# Exploring a nanobody's interface with a Clostridium protein

The starting design is a 125-residue nanobody that sets all three CDR loops against a largely helical patch of its target, a putative Se/S carrier protein-like domain-containing protein from Clostridium. Every structure and binding outcome here is computed, not measured.

Target sequence: MISVQYYIVTFINTHEAIKAESEAKKVDMKFNVIPTPTQISKSCGISLKVDEENMPKIYELIEADKIVYKNIYYKNENNEIEVIK

Starting nanobody: EVQLVESGGGLVEAGGSLRLSCVASGLKPDILGLAWFRQVPGQEREFVSHIGRYRGSTYYADSVKGRFTISRDNAKNAMYLQMNELKPDDTAVYYCAASSSLSRGEVSPSEIDFWGQGTQVTVSS

Co-folded model of the target and the binder:
Amino acid sequence: MISVQYYIVTFINTHEAIKAESEAKKVDMKFNVIPTPTQISKSCGISLKVDEENMPKIYELIEADKIVYKNIYYKNENNEIEVIK
Amino acid sequence: EVQLVESGGGLVEAGGSLRLSCVASGLKPDILGLAWFRQVPGQEREFVSHIGRYRGSTYYADSVKGRFTISRDNAKNAMYLQMNELKPDDTAVYYCAASSSLSRGEVSPSEIDFWGQGTQVTVSS
Repeated sequence: MISVQYYIVTFINTHEAIKAESEAKKVDMKFNVIPTPTQISKSCGISLKVDEENMPKIYELIEADKIVYKNIYYKNENNEIEVIK
Repeated sequence: EVQLVESGGGLVEAGGSLRLSCVASGLKPDILGLAWFRQVPGQEREFVSHIGRYRGSTYYADSVKGRFTISRDNAKNAMYLQMNELKPDDTAVYYCAASSSLSRGEVSPSEIDFWGQGTQVTVSS
């Protein structure tokens, strides 16, 4: 299983994070709510963990103005975090 | 490797129509928009139209509204520009473009991450 590789969607505040969780549930996409990794600063402490195959649904929600995110990161198998957006 | 390949350009009389196609390959999921730009020699690339990758939101430059229609076919990884009521002022090289940025309106050339090679459209009077 390569579950250690995933995307992290962060938010400016808890309101936007809760809204994003709600919108993700409405479209029945797979995701997890996680504590924002300590390597990521100046973000709300709650983030969405999303695998690669579900990222198109995140981008669709962003385009529809249903999710307002701060940043999107990719965490690789070596636990290194790269800023995507 | 990202590749954008335009086709459909040519010579057409004023009032005529052309349909441009752009086939995209290698686009990563974080490419959020596809666009058409055009360029007359000696001028900067001018925004024509833009379509959102995931929901198909469309935007047009004022100079082409009502005459041009942008569309996409996700199954073919293709974008199209239907150009009707063509005018000599529409003569230009047309470029397919892809951006990782999401804009709610006109797209600047500086927001473009990938460009196609261009296809010539010539409108004779």

Numbering runs sequentially along each chain, without an antibody scheme. In CDR1, D30 and L32 rest on the target's Y59 and reach its terminal K85. In CDR2, Y54 covers target P56, Y59 and E60, R55 forms a salt bridge with target E60, and the loop's backbone hydrogen-bonds to target E63. In CDR3, S100 bonds through its backbone to target K85, L102 lies against target I62 and E63, and R104 pairs with target D65.

## D30S/L102P

What happens with serine in CDR1 and proline in CDR3? D30S/L102P underperforms the starting design in silico. The original residues touch target Y59, K85, I62 and E63, whereas the variant cannot be placed reliably. Either replacement could be responsible.

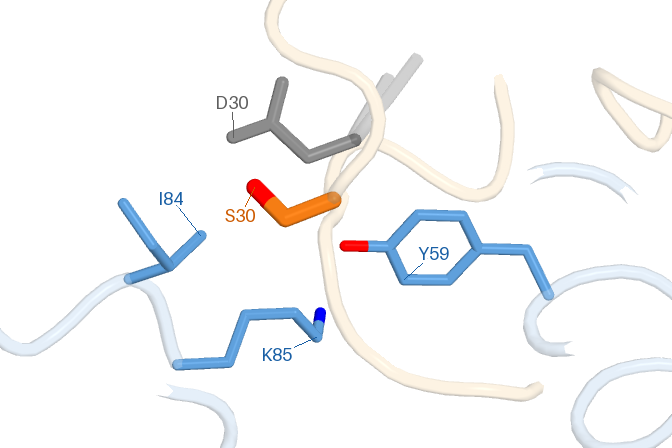
D30S near target Y59, I84 and K85, with the old side chain gray, the new one orange and target residues blue. Each close-up shows one of several predicted models, with close polar atoms joined by dashes; the description keeps to bonds found in a majority of the models.

## G52R

How does arginine fare in place of a CDR2 glycine? G52R is predicted to be strongly advantageous and becomes the incumbent, the design on which further variants are built. Glycine hardly reaches target E63, but arginine forms a salt bridge with it, a likely source of the gain.

Binder P29 and L102 also pick up target E52 and Y69, respectively. In exchange, binder D30 leaves target Y59, and binder Y54 and R55 lose their backbone hydrogen bonds to E63.

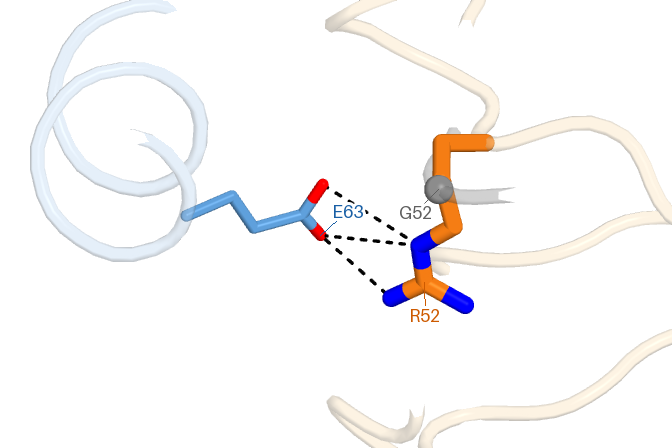
G52R beside target E63.

## P29A

What does alanine do in place of the CDR1 proline? P29A is expected to reduce affinity, so proline stays. The position trades target E52 for Y59, while binder R55 leaves target A64 and bonds to the backbone of E63. These exchanges do not clearly explain the decline.

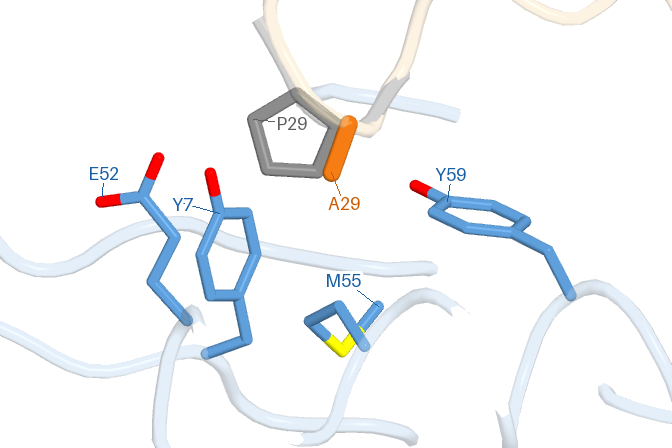
P29A with target Y7, E52, M55 and Y59.

## D30A/S100L

What if alanine and leucine go in beside the target's last residue? D30A/S100L is predicted to be very damaging. In the incumbent, both positions make backbone hydrogen bonds to target K85, and D30 also touches target I84. The variant has no dependable binding pose, and the two effects cannot be separated.

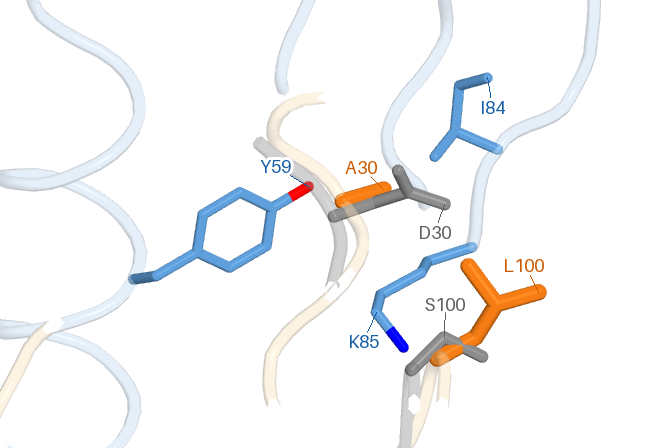
D30A/S100L near target Y59, I84 and K85.

## L32P

Does proline suit position 32? L32P underperforms badly in silico. Leucine nestles against target Y59 and K85, and with proline no convincing complex emerges. Proline may both remove that packing and distort CDR1.

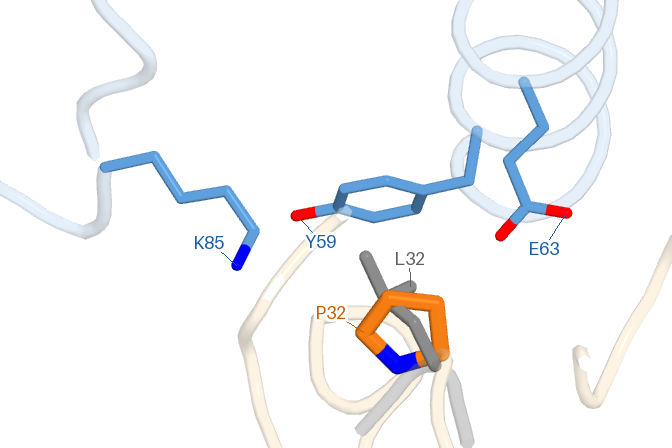
L32P with target Y59, E63 and K85.

## R52H/R55Y

How do aromatic rings compare with two CDR2 arginines? R52H/R55Y is expected to reduce affinity sharply. The incumbent's R52 pairs with target E63, and its R55 lies along target E60, E63 and A64. The variant's placement is uncertain. Histidine, shorter and mostly neutral, is probably a poor salt-bridge partner, though this pair alone cannot assign blame.

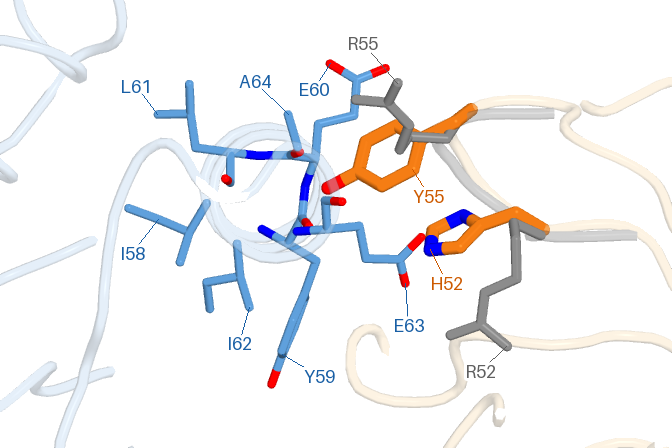
R52H/R55Y laid onto the earlier design's pose, near target E60, E63 and A64.

## G33L/R52G

What follows when position 33 takes leucine and 52 returns to glycine? G33L/R52G underperforms in silico. Position 33 makes no lasting target contact in either form. The salt bridge to target E63 disappears, along with packing on target E52 and Y69. Gained backbone bonds to E63 and contact with target Y59 apparently do not compensate, although G33L may carry its own cost.

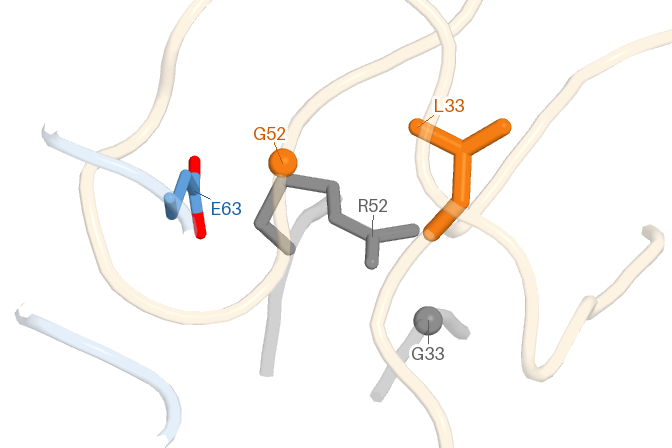
G33L/R52G with target E63.

## R55Y/S100G

What about tyrosine at 55 with glycine at 100? R55Y/S100G outperforms the incumbent in silico, and both replacements are carried forward. Tyrosine keeps arginine's contacts with target E63 and A64 but not E60, while glycine preserves the backbone bond to target K85. The ring may fit the helix better, or glycine may ease the shape of CDR3.

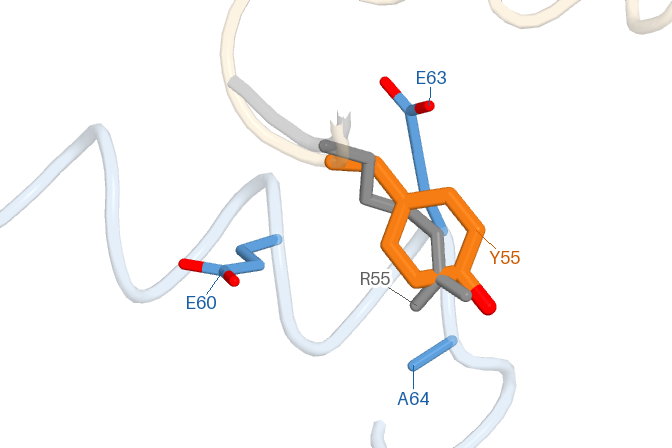
R55Y beside target E60, E63 and A64.

## Y55L

How does leucine compare with that tyrosine? Y55L is predicted to be severely damaging. Tyrosine lies against target E63 and A64, while the leucine variant finds no reliable placement. Hydrophobicity alone seems insufficient here.

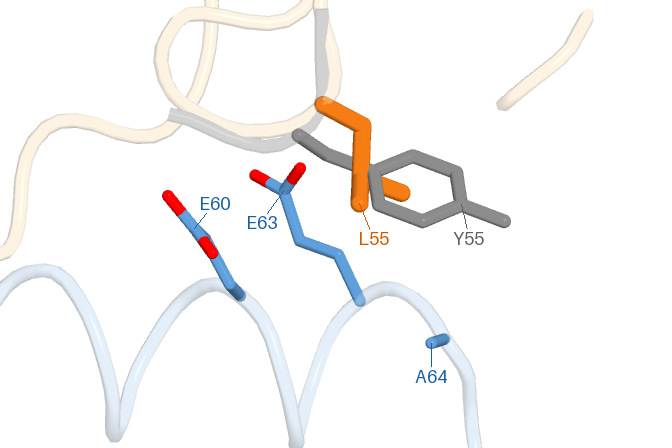
Y55L near target E60, E63 and A64.

## Y55R

What if arginine returns to 55 while G100 stays? Y55R underperforms by a wide margin in silico. Arginine touches target E63 and hydrogen-bonds to its backbone, but lacks tyrosine's contact with target A64. This isolates a benefit of tyrosine in this background, perhaps from its broad, flat ring.

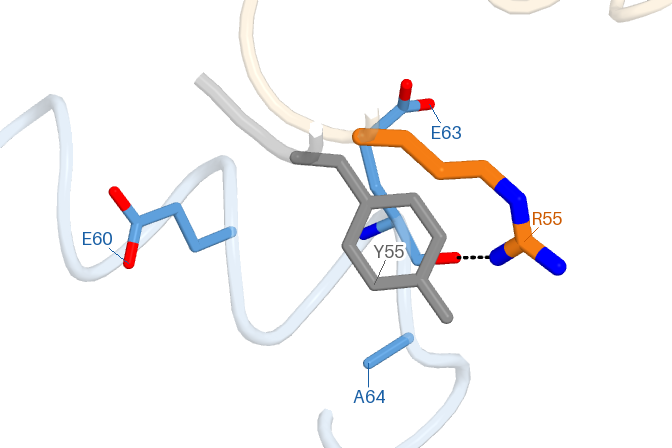
Y55R with target E60, E63 and A64.

## P29V

Does valine suit position 29? P29V is expected to enhance affinity and becomes the incumbent. Proline touches only target E52, whereas valine also reaches target Y7, M55 and P56. Its branched side chain plausibly fills a largely hydrophobic patch that alanine is too small to cover and proline too constrained to reach.

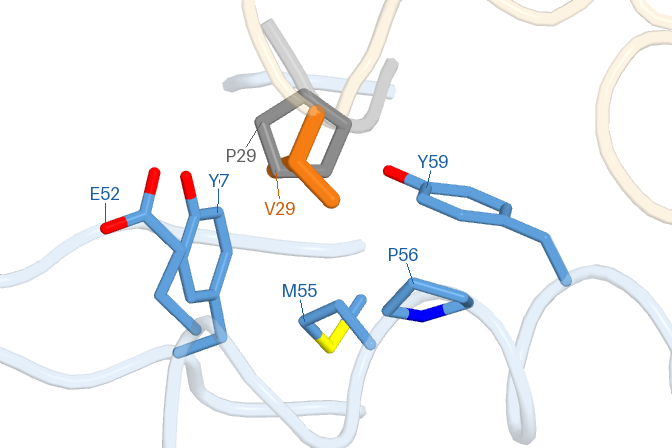
P29V among target Y7, E52, M55 and P56.

## D30E

Does a longer acid at position 30 matter? D30E is predicted to be tolerated, with no clear gain, so aspartate stays. Both residues lean on target I84 and bond through their backbone to target K85, consistent with the even result.

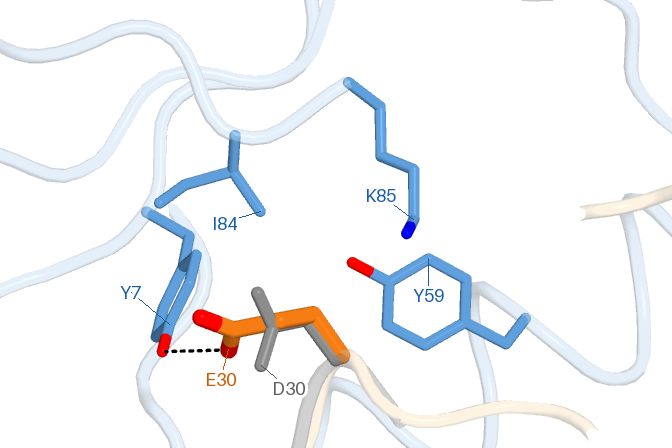
D30E near target I84 and K85.

## D30E/G100L

What if that glutamate comes with leucine at 100? D30E/G100L is expected to reduce affinity greatly. Both positions keep their contacts, but binder R52 exchanges its salt bridge with target E63 for packing and a bond to that residue's backbone. Binder V29 trades target E52 for Y59, and binder L102 loses target Y69.

Since D30E alone is neutral, leucine is the likelier cause, perhaps because its bulk shifts the loops.

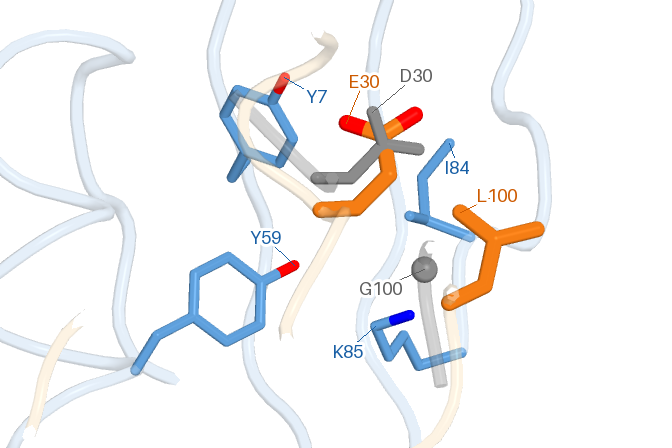
D30E/G100L with target Y59, I84 and K85.

## D30Y

How does an aromatic residue fare at 30? D30Y is predicted to be highly damaging. Tyrosine retains the contacts with target I84 and K85 and adds target Y59, so the contacts do not explain the loss. Touching more of the target does not guarantee a better design.

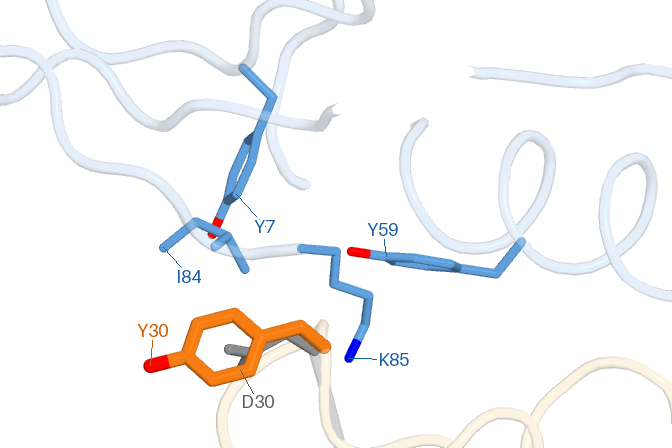
D30Y beside target Y59, I84 and K85.

## E106A

What does removing a CDR3 charge do? E106A is predicted to be neutral and is not kept. Neither glutamate nor alanine consistently touches the target, which probably explains the indifference.

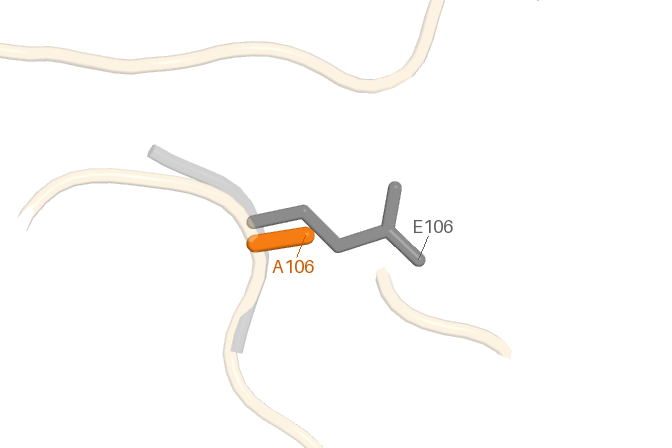
E106A, with no target residue close enough to be drawn.

## V29P/Y54S

What comes of proline at 29 with serine at 54? V29P/Y54S underperforms heavily in silico and yields no trustworthy pose. It reverses the valine replacement and removes the ring covering target P56, Y59 and E60. Earlier designs dock with P29, so suspicion falls mainly on Y54S, though it is not tested alone.

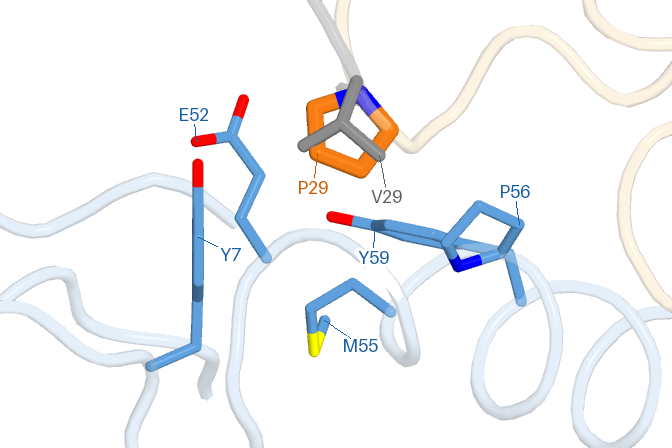
V29P near target Y7, E52, M55 and P56.

## Y54V/L102F

What if position 54 takes valine and 102 takes phenylalanine? Y54V/L102F is predicted to be very damaging. The incumbent's Y54 spans target P56, Y59 and E60, and its L102 meets target I62, E63 and Y69, but the variant's position is unresolved. Lost coverage at 54, crowding at 102, or both could be responsible.

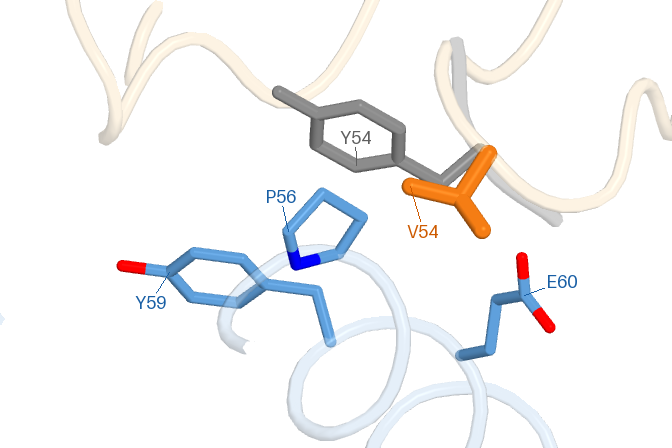
Y54V laid onto the earlier design's pose, with target P56, Y59 and E60.

## The final design: P29V/G52R/R55Y/S100G

The best design overall carries these four replacements. It far outperforms the start in silico, and its interface is modelled with confidence.

Final sequence: EVQLVESGGGLVEAGGSLRLSCVASGLKVDILGLAWFRQVPGQEREFVSHIRRYYGSTYYADSVKGRFTISRDNAKNAMYLQMNELKPDDTAVYYCAASGSLSRGEVSPSEIDFWGQGTQVTVSS

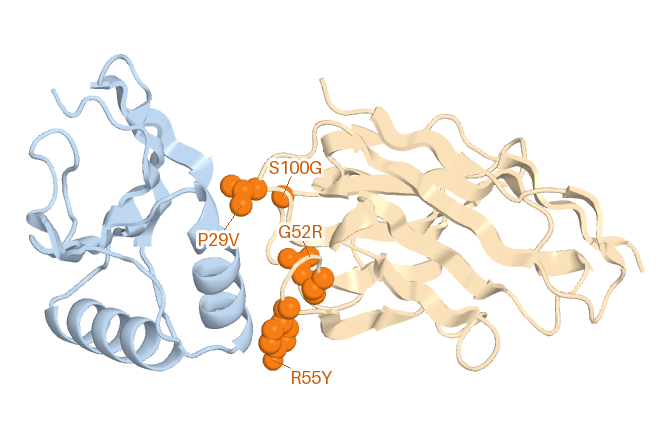
The final complex, with the target pale blue, the binder pale orange and side chains that differ from the start as orange spheres.

## What this target wants from a binder

The predictions favor positive charge placed precisely against the target's acidic residues: arginine at binder position 52 for target E63, the clearest single gain, alongside the unvaried R104 for target D65.

Around these they favor well-fitted packing. Valine suits binder position 29, against target Y7, E52, M55 and P56. Leucine suits 32, against target Y59 and K85, and tyrosine suits 55, against target E63 and A64. Binder Y54 and L102 also appear worth keeping, though the evidence comes from paired replacements. Near target K85, the preferred binder residues are an acid at 30 and a small residue at 100, both bonding through their backbones.

The predictions argue against giving up the binder's R52 salt bridge, and against alanine at 29, tyrosine at 30, proline at 32, leucine or arginine at 55 and, probably, bulk at 100 or a smaller side chain at 54.